# Nanobody side chains against Sin3a

The target was paired amphipathic helix protein Sin3a from Mucorales, possibly a single domain of it. Its surface posed the problem of mixed chemistry: hydrophobic groups benefit from being covered, while the charged groups among them are costly to bury without a polar partner. All structures and binding outcomes here were computed, with no affinity measurements behind them.

Target sequence: MDITEEHTKVIKQKDALTFLDDVRSEFPDDNNKVYQEFIAIMVDFRTKEIGTKQVLERTMQLFMGHHSLIQNFLQFLPPGHVLQKPKDLHDSTCIEITTPSGDLIIVDSTRGIVE

Starting nanobody (VHH): QVQLVESGGGLVQPGGSLRLSCAASGISIRGRWVGWYRQAPGKQRELVARSEPDGRTEYADSVKGRFTISRDNDKSTVYLQMNSLKPEDTAVYYCNILERKRGTNIMTASWGQGTQVTVSS

This is the structural model for those sequences.
Amino acid sequence: MDITEEHTKVIKQKDALTFLDDVRSEFPDDNNKVYQEFIAIMVDFRTKEIGTKQVLERTMQLFMGHHSLIQNFLQFLPPGHVLQKPKDLHDSTCIEITTPSGDLIIVDSTRGIVE
Amino acid sequence: QVQLVESGGGLVQPGGSLRLSCAASGISIRGRWVGWYRQAPGKQRELVARSEPDGRTEYADSVKGRFTISRDNDKSTVYLQMNSLKPEDTAVYYCNILERKRGTNIMTASWGQGTQVTVSS
């Protein structure tokens, strides 16, 4: 029982560290600018300066155009978020998120900013 | 203020047809994703059909070939033609319009109040 909880905690820590490495690898030529901003977002969340909605908004903007990074980050959403990706819907790169409050948020992981 | 008003629901026999309309005010549907979702009692809201600004349409597998989404950008109205209705199609149908948050890749939905579709003999 205690071993199972410790093993699960180690796996979660490893997954989070792997994701941080992915962020650095995805932006190798920006002098760690994106990585540092991501850390700042996470610190703001940990200190309760922002909530999950603001984390999502800032992080999705930060990783815009980086589909796999966005998809991997969305796996860390708090319980109660339902993540749906239409499997048979054309070439859509949109990911649907239903929040615990019932709101629908859609993330376009590959398209640029709409003018 | 964005408002979406669905209409056209009702009671229909299996095999029948209904046409749903969704009138948008306070926002143009031009250049935006619009769609129809449905929710049966005790179930999650599910996507039925989506119309993208570039003319693409997307359908749930369970309705392909029976339902058709269309839009009239000039009237700010979205339609769902439902043919060959089955009892399993019984649900509250909601339209939505997605708004992109400026400078981001995030879109959030505005929803109507829904219109009931009941398919039973």
């Amino acid at each position: 029982m205690d071993i199972t909880e410790e093993h699960t905690k180690v796996i979660k820590q490893k997954d989070a560290l792997t994701f941080l490495d992915d962020v650095r690898s995805e932006f190798p030529d920006d002098n760690n600018k994106v990585y540092q901003e991501f850390i700042a977002i996470m610190v703001d969340f940990r200190t309760k300066e922002i909530g999950t909605k603001q984390v999502l908004e800032r992080t999705m903007q930060l990783f815009m155009g980086h589909h796999s990074l966005i998809q991997n980050f969305l796996q860390f959403l708090p319980p109660g978020h339902v993540l749906q990706k239409p499997k048979d819907l054309h070439d859509s790169t949109c990911i649907e998120i239903t929040t615990p409050s019932g709101d629908l948020i859609i993330v376009d992981s590959t398209r640029g900013i709409v003018e | 203020q964005v408002q979406l008003v669905e209409s056209g629901g009702g009671l229909v026999q299996p095999g029948g047809s209904l046409r749903l309309s969704c009138a948008a005010s306070g926002i143009s549907i031009r250049g935006r994703w619009v769609g129809w979702y449905r929710q049966a009692p005790g179930k999650q809201r599910e996507l039925v059909a989506r119309s993208e600004p570039d003319g693409r349409t997307e359908y749930a597998d369970s309705v392909k070939g029976r339902f058709t989404i269309s839009r009239d950008n000039d009237k700010s109205t979205v339609y769902l033609q439902m043919n060959s209705l089955k009892p399993e199609d019984t649900a509250v149908y909601y339209c939505n319009i997605l708004e992109r948050k400026r400078g981001t890749n995030i879109m959030t939905a505005s929803w109507g109040q829904g219109t009931q579709v009941t398919v039973s003999s």

Numbering ran sequentially along each chain, without an antibody scheme. Each round changed the nanobody and compared it with the baseline, the best design up to then. The starting design had no reliably modelled binding position.

## Round 1: Arg50Gln + Glu58His

Arg50Gln + Glu58His gave a poorer predicted binder and was dropped. Both changes replaced charged CDR2 residues, but neither design docked convincingly, so contacts offered no explanation.

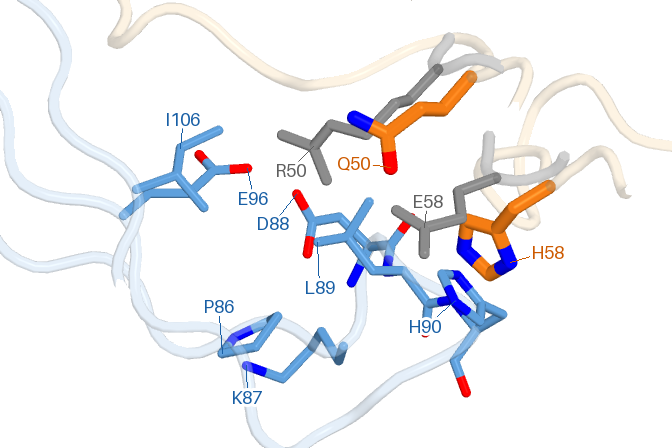
Arg50Gln + Glu58His near target Asp88, Leu89 and Glu96, with old side chains gray, new ones orange and target residues blue. Here and below, any dashes link polar atoms that lie close in one sampled model; the text follows the consensus of the predictions, so the two can differ.

## Round 2: Arg50Met + Met107Val

Arg50Met + Met107Val was predicted to weaken binding. With a charge removed from CDR2 and a side chain shortened in CDR3, the placement remained too uncertain to interpret. The starting design stayed the baseline.

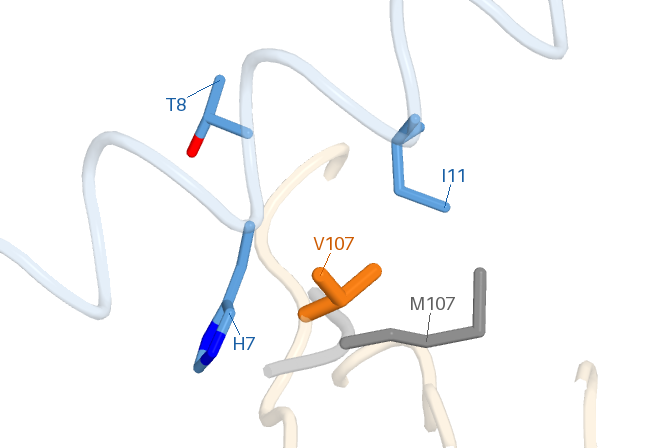
Met107Val with target His7, Thr8 and Ile11, the old binder superimposed on the new pose.

## Round 3: Glu52Met + Ile106Val

Glu52Met + Ile106Val was predicted to stabilize the complex and became the baseline. A credible pose emerged, with CDR2 Met52 against target Leu89 and CDR3 Val106 grazing target Glu57, Met60 and the Ile105–Val107 strand. Methionine plausibly suited a leucine neighbor better than a carboxylate did, though neither change was tested alone.

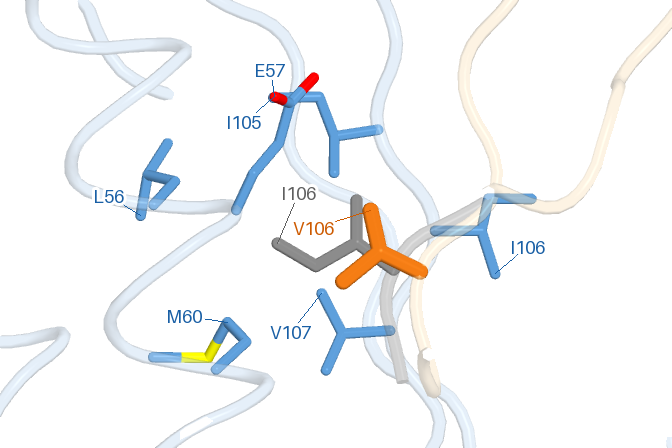
Ile106Val among target Glu57, Met60, Ile105 and Val107.

## Round 4: Gly103Asn + Asn105Phe

With Gly103Asn + Asn105Phe, both in CDR3, predicted binding weakened, and the pair was discarded. Gly103 had only brushed target Gln61 and Ile113, but Asn105 had hydrogen-bonded to the backbone of target Met60 and Asp108. Phenylalanine's side chain cannot make such bonds, which may explain why the pose became uncertain.

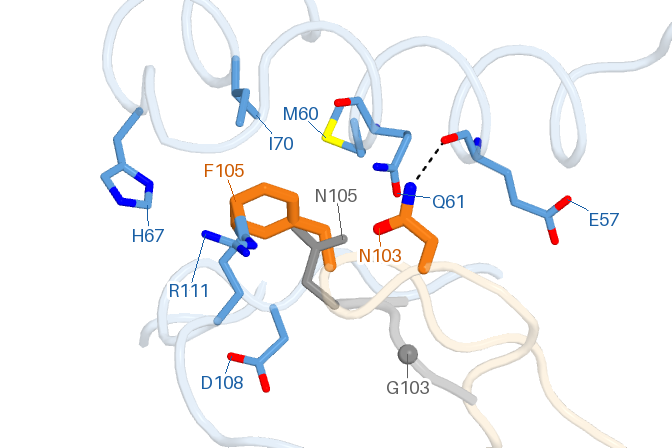
Gly103Asn + Asn105Phe near target Met60, Gln61 and Asp108.

## Round 5: Glu58Ser + Thr108Tyr

Glu58Ser + Thr108Tyr was predicted to strengthen binding and was carried forward. CDR2 Glu58 had held a negative charge close to target Asp88. Serine hydrogen-bonded to that aspartate instead, while binder Arg50 gained a salt bridge to it and framework Leu47 settled against it.

In CDR3, Tyr108 kept threonine's contacts with target Lys53 and Ile105 and added packing and a hydrogen bond with Glu57. Either improvement could have outweighed the contact lost between binder Leu98 and target Leu104.

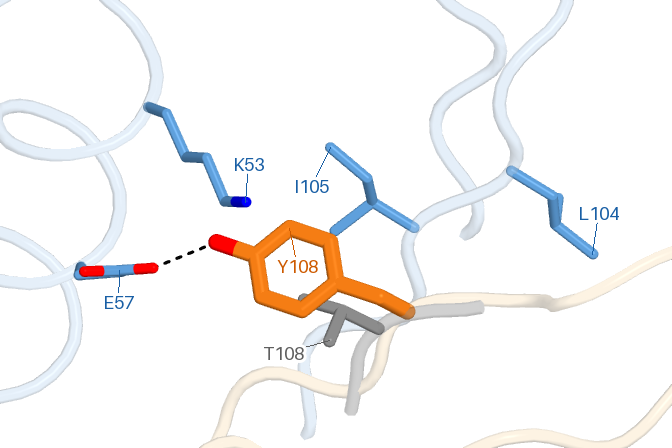
Thr108Tyr beside target Lys53, Glu57 and Ile105.

## Round 6: Arg50Phe + Lys101His

Arg50Phe + Lys101His made a far poorer predicted binder and was rejected. Arg50 had formed salt bridges with target Asp88 and Glu96, and CDR3 Lys101 with target Glu57. Removing both positive charges from this acidic surface probably cost the design its defined pose.

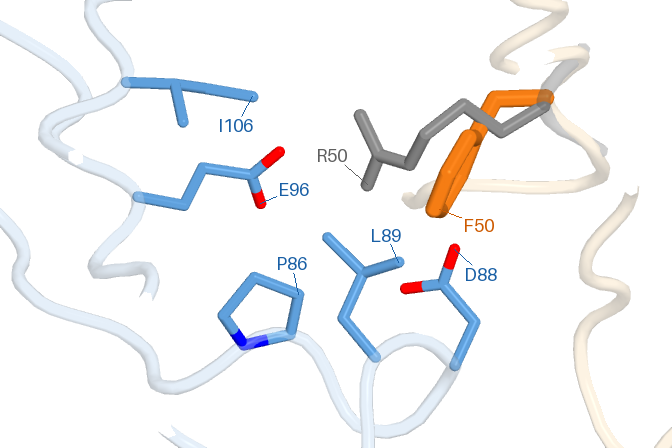
Arg50Phe near target Asp88, Leu89 and Glu96, the variant superimposed on the earlier pose.

## Round 7: Leu98Phe + Tyr108Thr

Leu98Phe + Tyr108Thr left predicted binding about the same, so the baseline stood. In CDR3, Phe98 reached target Leu104 as well as Ile106, whereas Thr108 gave up target Glu57. Binder Asn105 also lost its bond to the target Met60 backbone. Gains and losses may have cancelled.

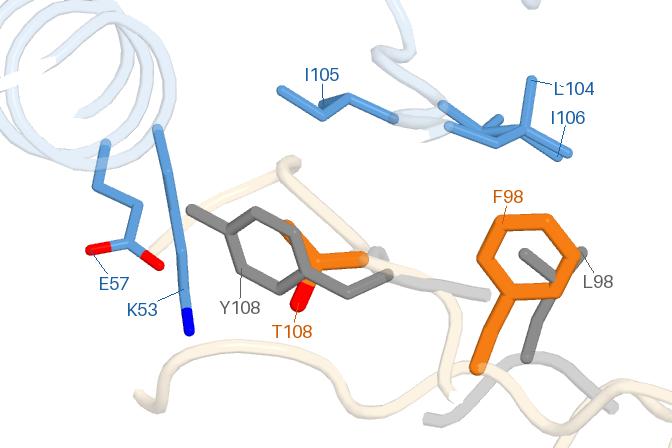
Leu98Phe + Tyr108Thr with target Glu57, Leu104 and Ile106.

## Round 8: Arg50Lys + Arg100Tyr

Arg50Lys + Arg100Tyr was predicted to destabilize the complex sharply and was not kept. No reliable pose remained. Lysine preserved the charge but perhaps could not span target Asp88 and Glu96 as arginine's broad guanidinium had. Replacing CDR3 Arg100, which had rested on target Glu115, could equally have been responsible.

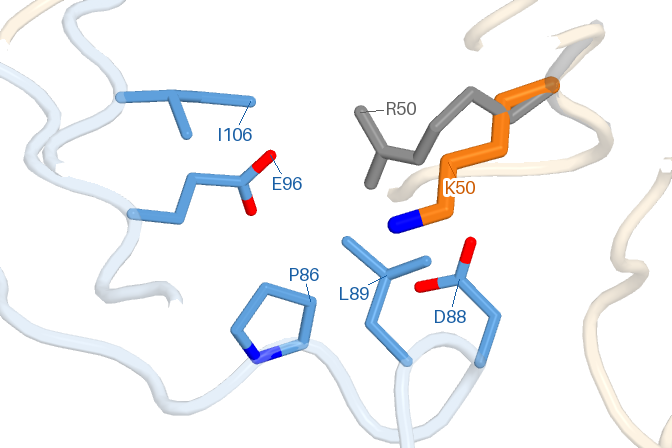
Arg50Lys near target Asp88 and Glu96, the variant superimposed on the earlier pose.

## Round 9: Gly103Glu + Tyr108Phe

After Gly103Glu + Tyr108Phe, predicted binding was much weaker, and the baseline was retained. Gly103's backbone had hydrogen-bonded to target Gln61, and Tyr108 to target Glu57; the variant had no dependable placement. The added acid near an acidic helix and the missing tyrosine hydroxyl were both plausible causes.

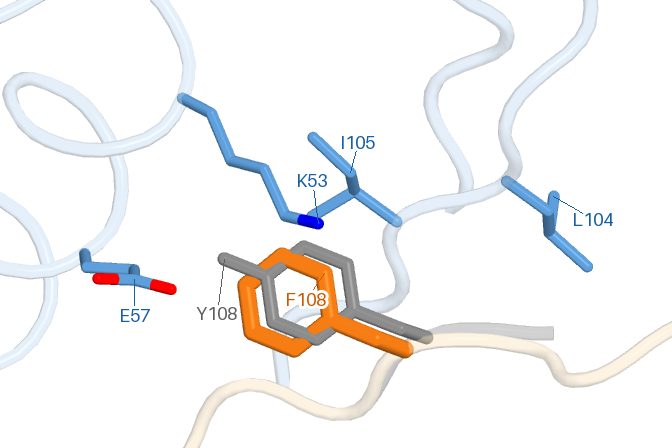
Tyr108Phe with target Lys53, Glu57 and Ile105.

## Round 10: Arg100Tyr + Met107Trp

Arg100Tyr + Met107Trp was predicted to weaken binding greatly and was set aside. Tyr100 still lay against target Glu115. Trp107 kept the backbone bond to target Ile106, but its side chain left that residue for Asp108, Ile113 and Val114. Despite new contacts elsewhere, binder Met52 lost target Leu89 and binder Asn105 lost target Met60, suggesting that the bulky rings had shifted the interface.

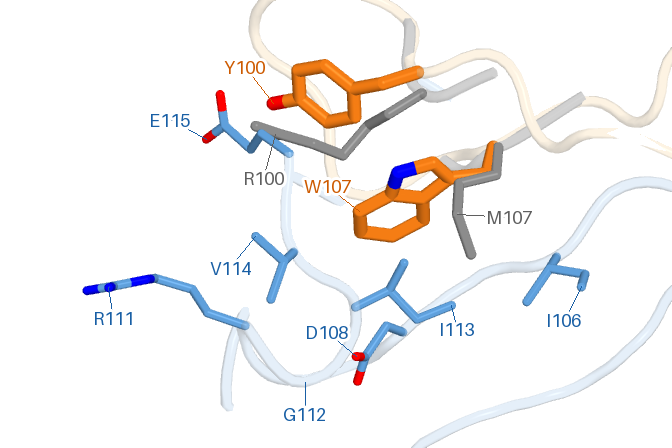
Arg100Tyr + Met107Trp beside target Asp108, Ile113, Val114 and Glu115.

## Round 11: Arg50Glu

Arg50Glu alone produced a much poorer predicted binder, which was dropped. It put an acid where arginine had bridged target Asp88 and Glu96, and the pose was no longer trustworthy. Attraction had presumably turned into repulsion.

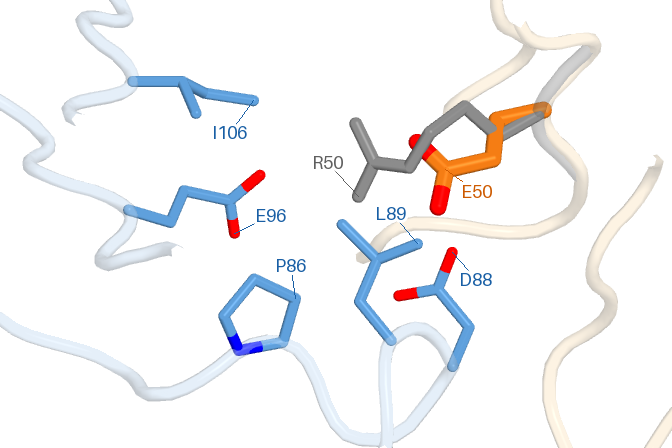
Arg50Glu near target Asp88 and Glu96, the variant superimposed on the earlier pose.

## Round 12: Leu98Phe

Leu98Phe was predicted to strengthen binding and entered the baseline. Leucine had packed against target Ile106, while the larger ring also covered Leu104, probably burying more of the hydrophobic strand. This supported the idea that Tyr108Thr had masked a gain in round 7.

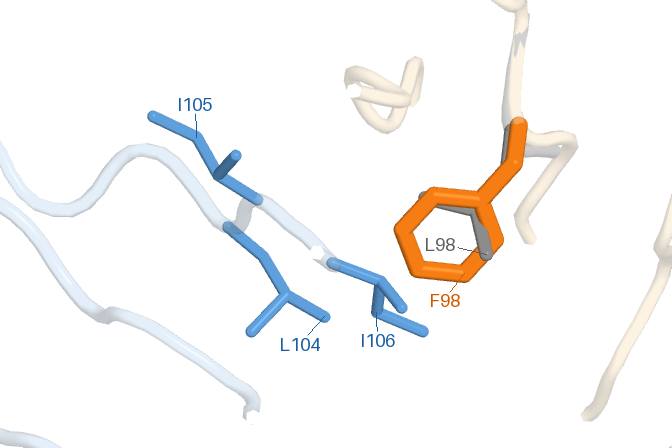
Leu98Phe against target Leu104 and Ile106.

## Round 13: Pro53Ser + Lys101Pro

Pro53Ser + Lys101Pro yielded a better predicted binder and was adopted. CDR2 position 53 made no lasting target contact with either residue. Lys101 by then only packed against target Glu57, and proline scarcely reached it. The contacts did not explain the gain, though proline might have stiffened CDR3 usefully.

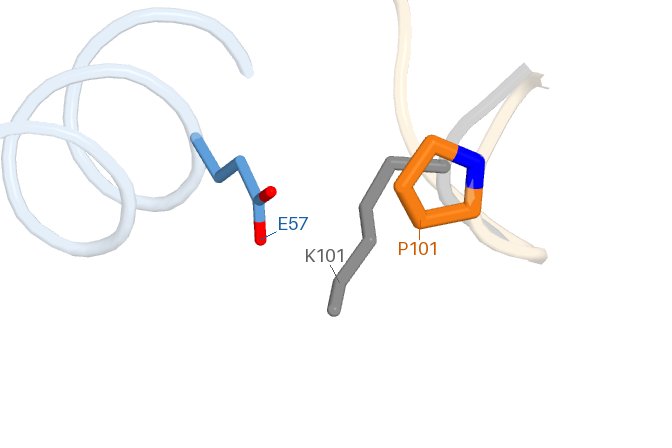
Lys101Pro next to target Glu57.

## Round 14: Arg50Leu

Arg50Leu was predicted to destabilize the complex severely and was rejected. Leucine could not replace the salt bridges to target Asp88 and Glu96, and the docking became unreliable. Since removing the charge did this without reversing it, the bridges themselves appeared to matter.

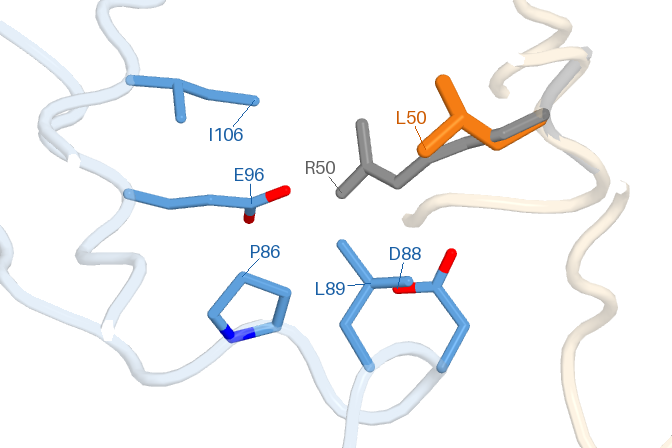
Arg50Leu near target Asp88 and Glu96, the variant superimposed on the earlier pose.

## Round 15: Arg102Pro + Tyr108Thr

Arg102Pro + Tyr108Thr weakened predicted binding substantially, leaving the baseline in place. CDR3 position 102 had no consistent target contact before or after. Thr108 again lost target Glu57, and binder Val106 slipped off target Val107. Those losses were a likely cause, although a second consecutive proline could also have strained the loop.

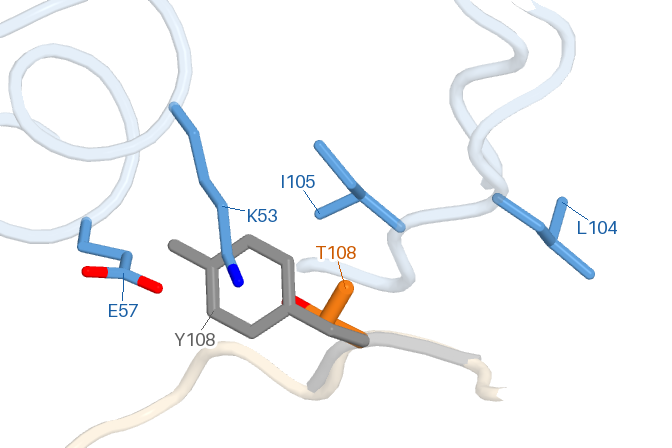
Tyr108Thr beside target Lys53, Glu57 and Ile105.

## Round 16: Tyr108Leu

Tyr108Leu was a far poorer predicted binder and was discarded. Leucine still packed against target Glu57 and Ile105 but lost the hydrogen bond and the Lys53 contact. Binder Val106 again left target Val107, while binder Thr104 gained contact with target Gln61. Hydrophobic bulk alone apparently could not replace tyrosine's reach and hydroxyl.

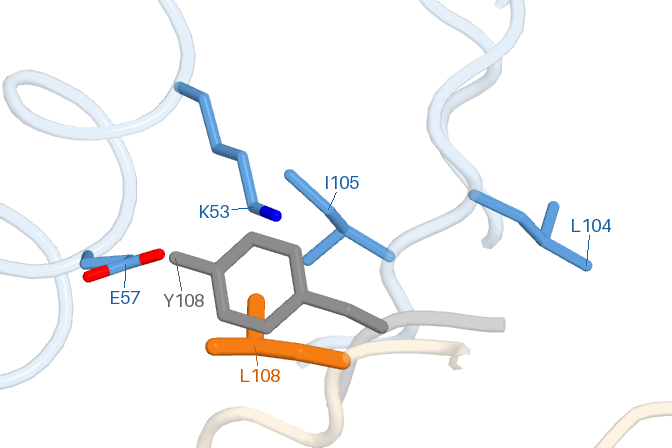
Tyr108Leu with target Lys53, Glu57 and Ile105.

## Round 17: Tyr59Lys

Tyr59Lys made little difference to predicted binding and was not adopted. Both side chains at this CDR2 position only grazed target Asp88, so the new charge formed no salt bridge. Binder Arg50 gained contact with target Leu89, while binder Met107 lost target Ile113.

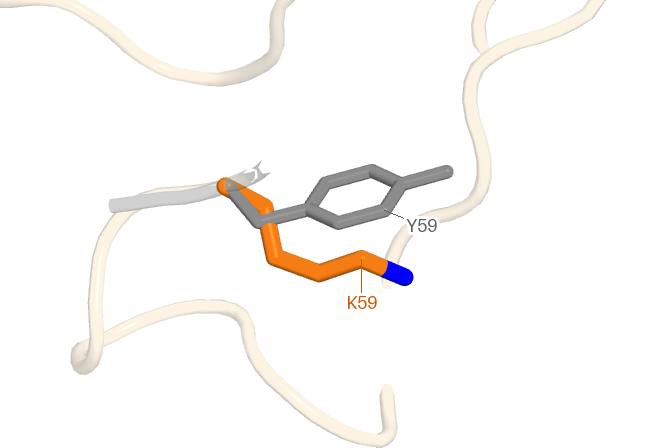
Tyr59Lys, with no target residue close enough to be drawn.

## The resulting design

The best design was the round 13 baseline, carrying Glu52Met + Pro53Ser + Glu58Ser + Leu98Phe + Lys101Pro + Ile106Val + Thr108Tyr. It was a far better predicted binder than the start, with a confidently modelled interface.

Final sequence: QVQLVESGGGLVQPGGSLRLSCAASGISIRGRWVGWYRQAPGKQRELVARSMSDGRTSYADSVKGRFTISRDNDKSTVYLQMNSLKPEDTAVYYCNIFERPRGTNVMYASWGQGTQVTVSS

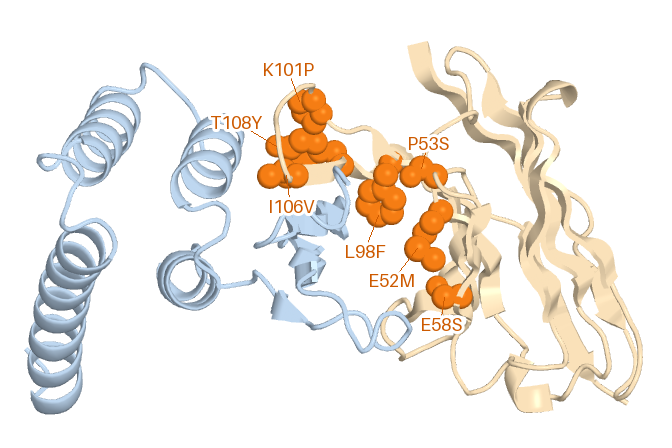
The whole final complex, with the target pale blue, the binder pale orange and side chains that differ from the start as orange spheres.

## What Sin3a wanted from a binder

At the acidic patch, the predictions favored arginine at binder position 50 to bridge target Asp88 and Glu96. Beside it, the favored design had a small hydrogen-bonding serine at 58 and a hydrophobic methionine at 52 over target Leu89.

Along the target's hydrophobic strand, the models favored an aromatic ring at binder position 98 across Leu104 and Ile106, supported by binder Trp33, Tyr37 and Trp111. Binder Met107 and Ala109 paired with that strand through backbone hydrogen bonds. At the helix, the predictions favored tyrosine at binder position 108 to hydrogen-bond with target Glu57, and retained the polar Asn105 against the target backbone at Met60 and Asp108.

The clearest things to avoid, by prediction, were an acidic or aliphatic residue at binder position 50 and leucine in place of Tyr108. An acid at 58, side chains at Gly103, and large rings at 100, 105 or 107 also looked unfavorable, but that evidence came only from paired changes.